# A nanobody against a Thermus VapC ribonuclease

Target, a VapC toxin family PIN domain ribonuclease from Thermus: MTALDTGFFLRLLEGHEGAKAKWQALVEGEEGLVSGLSLVELLRLGLKGALARQDAELLLKAIPAVCRVVWPDWGIGERAARLSHGLHLPLVDALILATALSANPLSCQHGSPSSDPADP

Starting binder, a nanobody (VHH): QVQLQESGGGLVQAGGSLRLSCAASGHTSSIKDMGWFRQAPGKEREFVGAINLRVLLPSYADSVKDRFTISRDNAKNTVYLEMNNLKPEDTAVYYCAAARRSILGDALAEDFDYWGQGTQVTVSS

Structure prediction before any mutation:
Amino acid sequence: MTALDTGFFLRLLEGHEGAKAKWQALVEGEEGLVSGLSLVELLRLGLKGALARQDAELLLKAIPAVCRVVWPDWGIGERAARLSHGLHLPLVDALILATALSANPLSCQHGSPSSDPADP
Amino acid sequence: QVQLQESGGGLVQAGGSLRLSCAASGHTSSIKDMGWFRQAPGKEREFVGAINLRVLLPSYADSVKDRFTISRDNAKNTVYLEMNNLKPEDTAVYYCAAARRSILGDALAEDFDYWGQGTQVTVSS
Repeated sequence: MTALDTGFFLRLLEGHEGAKAKWQALVEGEEGLVSGLSLVELLRLGLKGALARQDAELLLKAIPAVCRVVWPDWGIGERAARLSHGLHLPLVDALILATALSANPLSCQHGSPSSDPADP
Repeated sequence: QVQLQESGGGLVQAGGSLRLSCAASGHTSSIKDMGWFRQAPGKEREFVGAINLRVLLPSYADSVKDRFTISRDNAKNTVYLEMNNLKPEDTAVYYCAAARRSILGDALAEDFDYWGQGTQVTVSS
């Protein structure tokens, strides 16, 4: 199972070859996980005009159709707070990591840029 | 300046299956969506289905939704229409179409910038 963050989808829209290859694999049946917070971020980018509204709407339809979307509960939130503090991660990144760990604790990797297959 | 070439049309018995292909050439990097329309004799051209080329999300007309599948080969500029459980009312000329922008909402023929010449599909009863 691969965790994907907001930056991955931005690179996908830009045509980045690594992102295209990973997305194709997910469409073909590899398991992908996306935090609901990334959907919120993508919608916000569309509302602000930083991302075309059409592209934001496209992603909001495509992501739930291809990936498992997981929304943080308090257990994930508490874990995220501790990860954010201990690893010096921005809170949103820590929430995305904690969400991925809740789904499959042995498969997650601590974050790199969105182009990596590992969690941010 | 995009050229679209359909193939795979023909005669098939009711209940049968057929796979259409549409190969795109030219300035294909400008294409965001590809899809299929069909036109039976004496009828208006109608939407069959489309796929977004960046996120591979298909959409279908209600009349074909559970019987037809659109897909794209990730290594090619080719889109496929797999038609299953064909009925005589599916008899038509099938046209491939491409758009330079993502199509949201109902797909209309006017939303598409490039068209193939069509391939005949005939379903005998």

The site was a largely helical surface of the target. From the binder's CDR2, Asn52 lay against target Leu58, Arg54 formed a salt bridge with Asp55, and Val55 touched Leu58 and Ala62 while making a backbone hydrogen bond to Trp23. Binder Leu56 met target Val27, and Leu57 met Lys61 and Ala62. From CDR3, Leu104 rested on target Gln54 and Glu57. Numbering is sequential along each chain, not by an antibody scheme.

All structures and binding changes were computed, and none was measured in the laboratory. Each variant was made from, and compared with, the best design so far, called the template. Mutations always refer to the binder.

## The CDR2 edge and CDR3

The first variant combined Leu56 to Phe with Ser102 to Arg, which made predicted binding much worse. Leu56 had touched target Val27, and Ser102 had grazed Gln54 and Leu58, but the variant could not be placed reliably on the target. Both replacements were bulkier, and either may have been responsible.

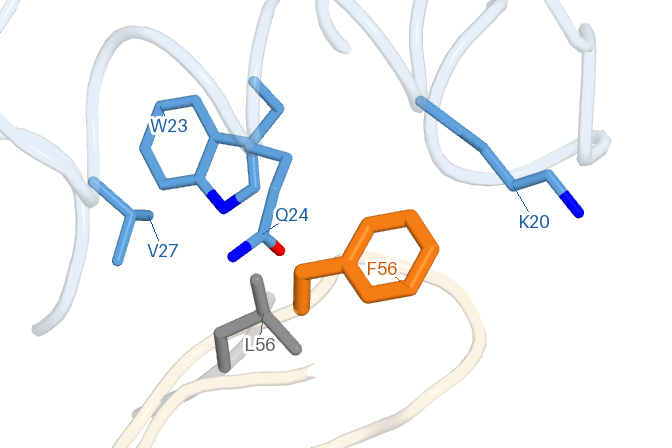
Leu56 to Phe near target Lys20, Trp23, Gln24 and Val27, with the old side chain gray, the new one orange and target residues blue. Here and below, any dashes link polar atoms that lie close in one sampled model; the text counts only contacts that most of the models share.

After Ser102 to Thr alone, the binder was predicted to bind more tightly. Where serine had only brushed target Leu58, threonine packed against it. The added methyl group probably supplied nonpolar contact without sacrificing the hydroxyl. This variant became the template.

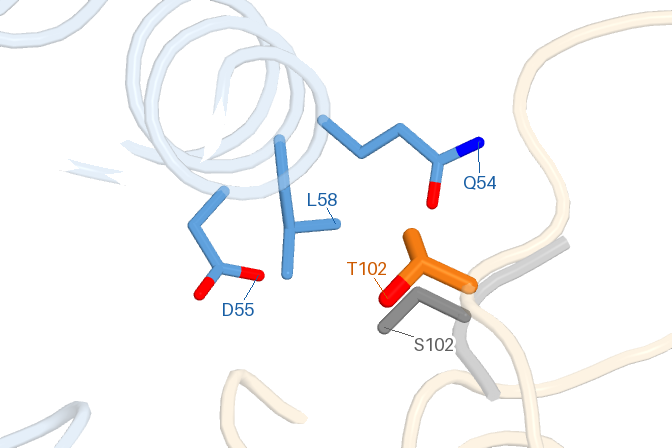
Ser102 to Thr beside target Gln54, Asp55 and Leu58.

## The CDR2 tip and its neighbors

Given Val55 to Phe and Leu104 to Ser, the binder was expected to bind less well. Phe55 kept the backbone bond to target Trp23 and the contact with Leu58, and exchanged Ala62 for Leu13 and Leu59. Leu104 had covered target Gln54, Glu57 and Leu58, whereas serine scarcely reached Gln54. That lost packing was a plausible cause, although the mutations were not separated.

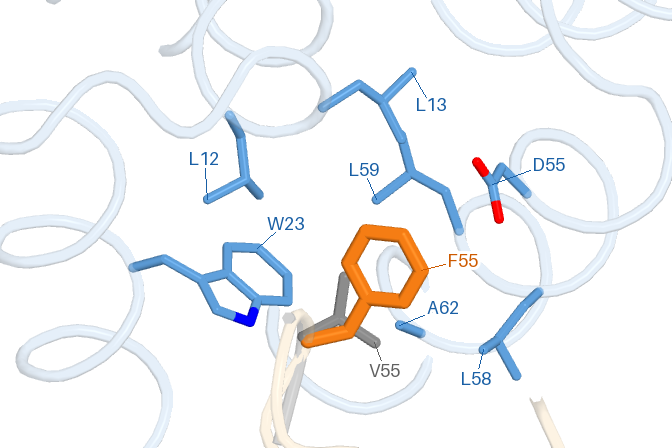
Val55 to Phe among target Leu12, Leu13, Trp23, Leu58, Leu59 and Ala62.

The binder bearing Val55 to Tyr was predicted to hold the target far less well than the template, and gave no dependable complex. Valine had sat against target Leu58 and Ala62, where a large ring with a polar hydroxyl may have been hard to accommodate.

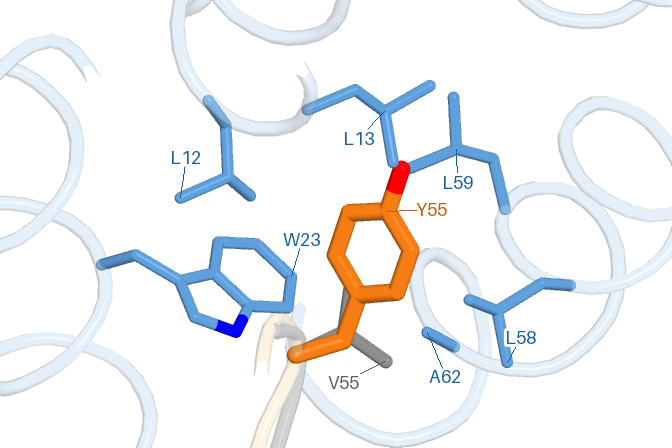
Val55 to Tyr, laid onto the template's pose, near target Leu13, Trp23, Leu58 and Ala62.

Val55 to Gly also weakened predicted binding greatly, leaving the pose uncertain. Glycine removed the side chain and may have loosened the backbone that bonded to target Trp23. Together, these results suggested a position suited to a compact hydrophobic group.

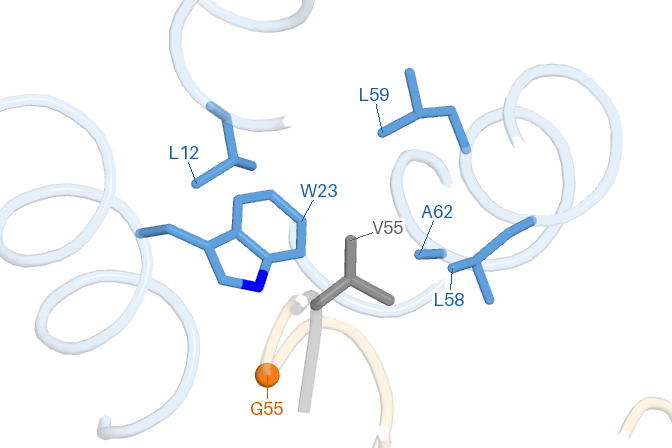
Val55 to Gly near target Trp23, Leu58 and Ala62.

The pairing of Arg54 to Met with Leu104 to Glu hurt predicted binding. Met54 gave up the salt bridge to target Asp55 and lay against Leu13. Glu104 held no stable contact, perhaps because it brought a negative charge near target Glu57. Either change could have contributed.

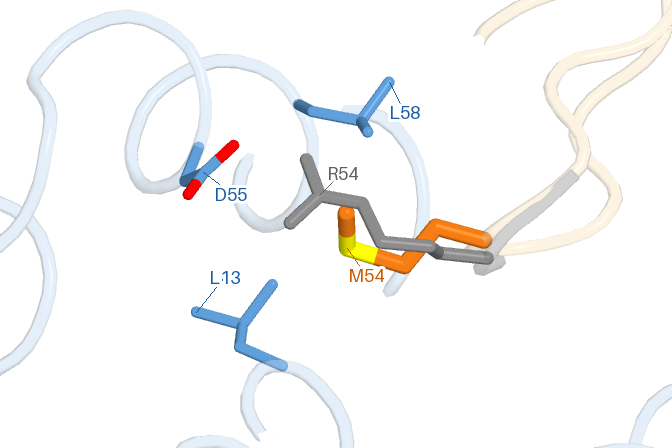
Arg54 to Met with target Leu13, Asp55 and Leu58.

Arg54 to Glu together with Leu57 to Ala made the binder much worse in the prediction, with no reliable pose. Glutamate may have been repelled by target Asp55, the arginine's former partner, while alanine offered little to replace leucine's packing on Lys61 and Ala62. The template remained the Thr102 variant.

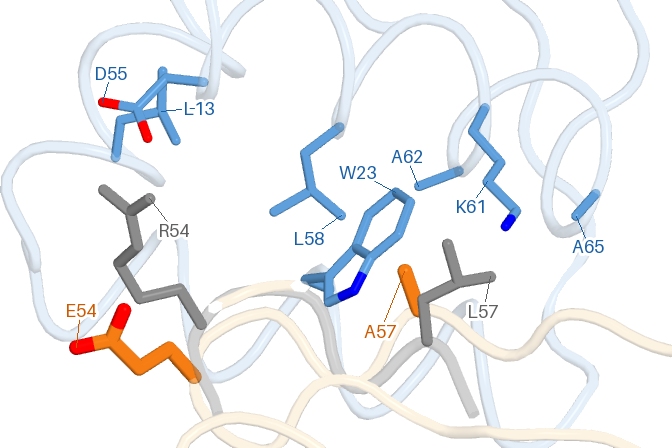
Arg54 to Glu and Leu57 to Ala near target Leu13, Asp55, Leu58, Lys61 and Ala62.

## The flanks of CDR2

After Leu56 to Arg, the binder was predicted to bind far more loosely, and no trustworthy complex emerged. In this template Leu56 only grazed target Gln24, so the contacts did not explain so large a loss.

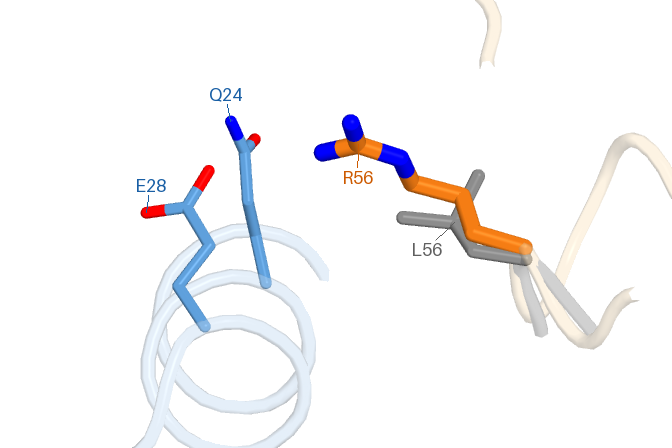
Leu56 to Arg near target Gln24 and Glu28.

Given Arg54 to Phe and Leu57 to Tyr, the binder was expected to bind better. Phe54 traded the salt bridge for packing on target Leu13, Gly15 and Lys20. Tyr57 kept leucine's contacts with target Lys61 and Ala62 and added Leu58. Flat rings can lie against both leucines and the hydrocarbon stems of lysines, which may explain the gain, though neither mutation could be credited alone.

Elsewhere, binder Lys32 took over the salt bridge to target Asp55, binder Val55 moved from Ala62 to Leu59, and framework Asn74 met target Gln24. Both mutations joined Thr102 in the template.

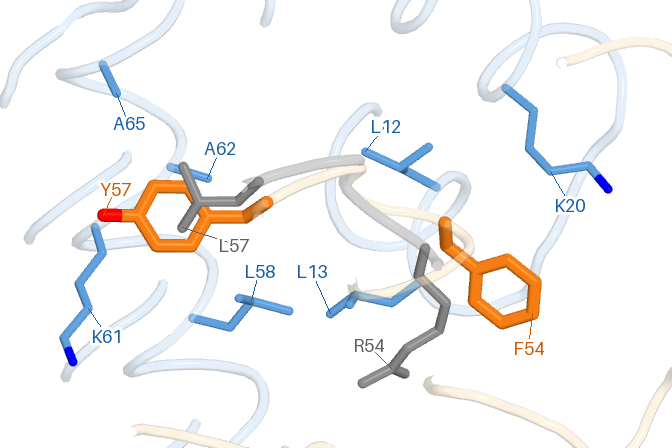
Arg54 to Phe and Leu57 to Tyr with target Leu13, Lys20, Leu58, Lys61 and Ala62.

## Around target Asp55 and Leu58

The binder bearing Thr102 to Ile was predicted to hold the target much less well than the template. By this stage Thr102 packed on target Gln54 and Leu58 and hydrogen bonded to Asp55. Isoleucine still touched Leu58 but set a nonpolar group against Asp55, and the salt bridge from binder Lys32 disappeared. Covering a carboxylate while removing its polar partners was the likely cost.

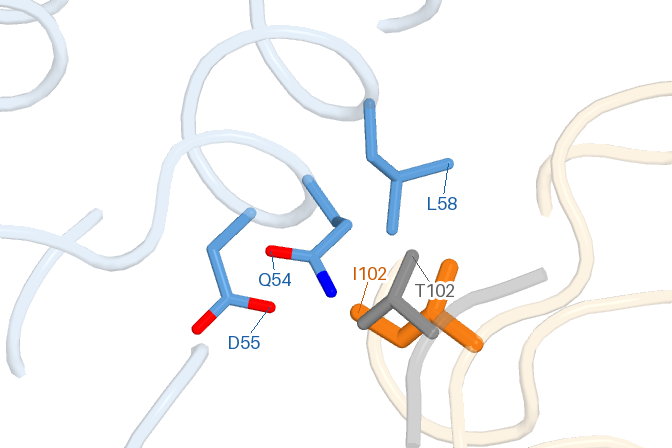
Thr102 to Ile beside target Gln54, Asp55 and Leu58.

Tyr57 to Arg weakened predicted binding. Arginine kept none of the ring's contacts with target Leu58, Lys61 and Ala62, possibly because Lys61 repelled it. The binder shifted, and its Val55 lost the bond to Trp23 and the packing on Leu58 and Leu59. New contacts, from binder Thr28 to target Glu17 and Lys20 and from Ser29 to Gly15, apparently did not compensate.

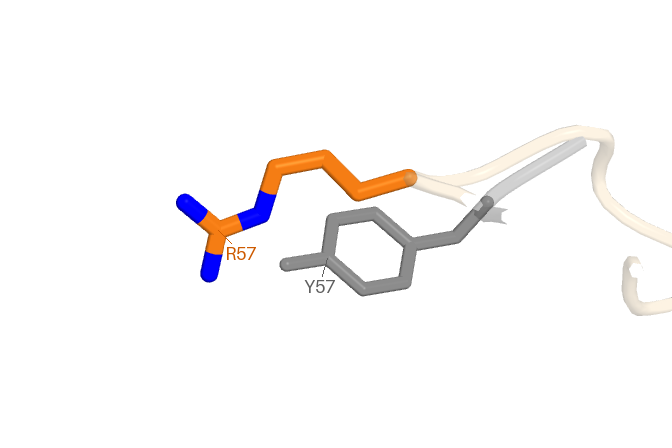
Tyr57 to Arg, with the template laid onto the new pose and no target residue close enough to be drawn.

The Lys32 to Tyr change in CDR1 hurt predicted binding severely, and the pose became uncertain. Tyrosine could not replace lysine's salt bridge with target Asp55, again suggesting that this aspartate needed suitable partners.

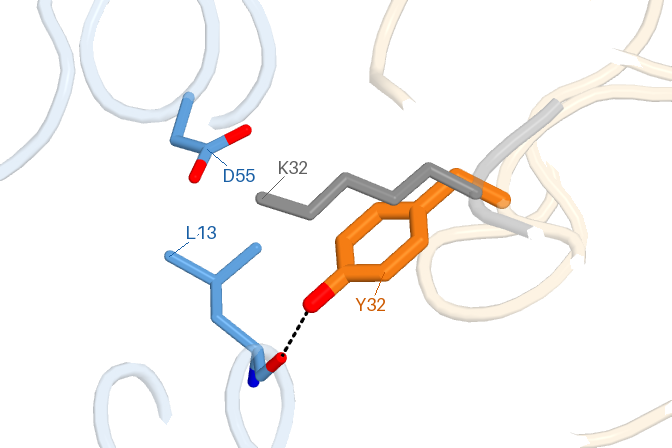
Lys32 to Tyr near target Leu13 and Asp55.

## The CDR2 face over target Leu58 and Ala62

Asn52 to His made predicted binding better. Both side chains packed on target Leu58, but the imidazole ring may have offered a broader surface while remaining polar. Binder Val55 also gained target Leu12, and Leu104 exchanged Gln54 for Lys61, so the benefit may have been partly indirect. His52 entered the template.

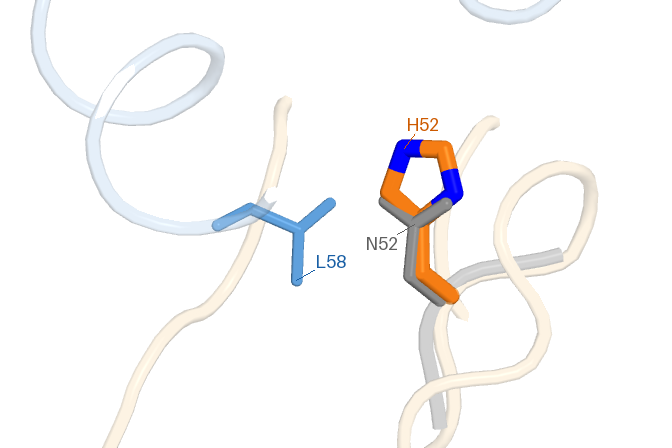
Asn52 to His beside target Leu58.

After His52 to Leu, the binder was predicted to bind far more loosely and had no dependable pose. A hydrophobic neighbor for target Leu58 was evidently not enough. Asparagine and histidine are both polar and planar at their ends, and leucine may have lacked the shape or hydrogen bonding needed here.

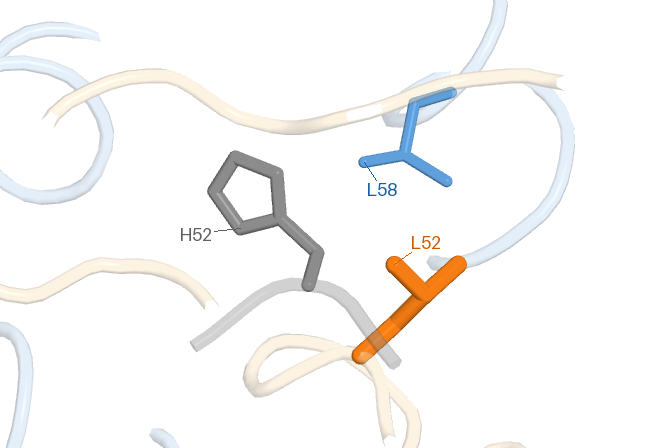
His52 to Leu beside target Leu58.

Given Val55 to Ala and Leu56 to Phe, the binder was expected to bind much worse, and it could not be placed with confidence. Val55 had nestled among target Leu12, Trp23, Leu58 and Leu59, which alanine probably could not cover, while Leu56 had touched Gln24. Phe56 was never tried alone, so its share remained unknown.

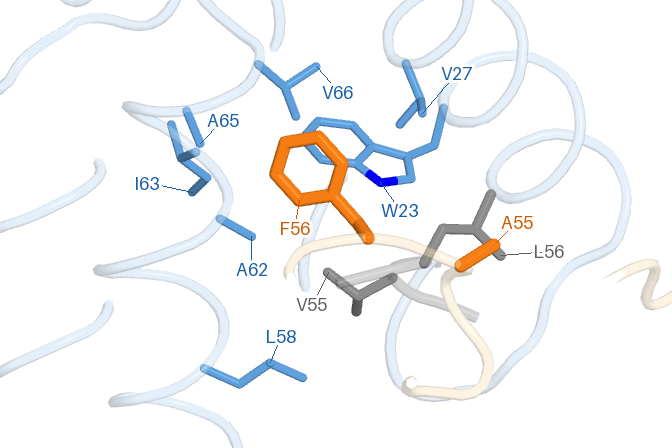
Val55 to Ala and Leu56 to Phe, laid onto the template's pose, near target Trp23, Val27, Leu58 and Ala62.

The binder bearing Tyr57 to Ile was predicted to hold the target less well than the template. Isoleucine kept target Ala62 but lost Leu58 and Lys61, and binder Leu104 also parted from Lys61. The ring's reach appeared to matter beyond simple hydrophobicity.

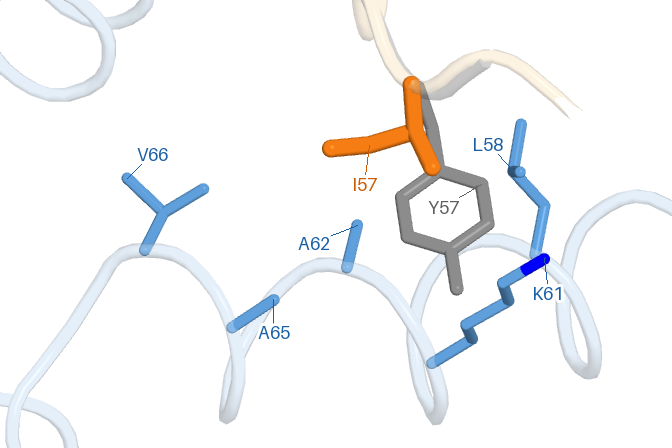
Tyr57 to Ile near target Leu58, Lys61 and Ala62.

## The resulting design

The best design carried Asn52 to His, Arg54 to Phe, Leu57 to Tyr and Ser102 to Thr. It was predicted to bind far better than the starting nanobody, with a confidently modelled interface.

Its sequence: QVQLQESGGGLVQAGGSLRLSCAASGHTSSIKDMGWFRQAPGKEREFVGAIHLFVLYPSYADSVKDRFTISRDNAKNTVYLEMNNLKPEDTAVYYCAAARRTILGDALAEDFDYWGQGTQVTVSS

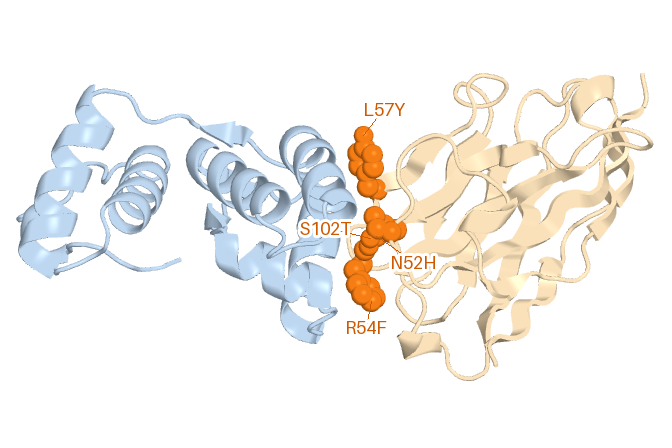
The final complex, with the target pale blue, the binder pale orange and the side chains that differ from the start as orange spheres.

## What this target wants

The predictions favored close packing around target Leu58, shared by binder positions 52, 55, 57, 102 and 104. Position 55 did best with compact, hydrophobic valine, its backbone bonded to target Trp23. Position 52 preferred histidine's polar ring. Aromatic residues, introduced together, suited both flanks, with Phe54 on target Leu13, Gly15 and Lys20, and Tyr57 across Leu58, Lys61 and Ala62. Leucine was retained at 56 and 104, although replacements at 104 were tested only alongside other mutations.

Target Asp55 was best served by polar partners, notably the small, hydroxyl-bearing Thr102. Binder Lys32 also appeared worth keeping, although its salt bridge was not among the final model's main contacts.

The predictions disfavored glycine or tyrosine at binder position 55, leucine at 52, arginine at 56 or 57, and isoleucine at 57. They also argued against depriving target Asp55 of a partner, as isoleucine at 102 or tyrosine at 32 appeared to do.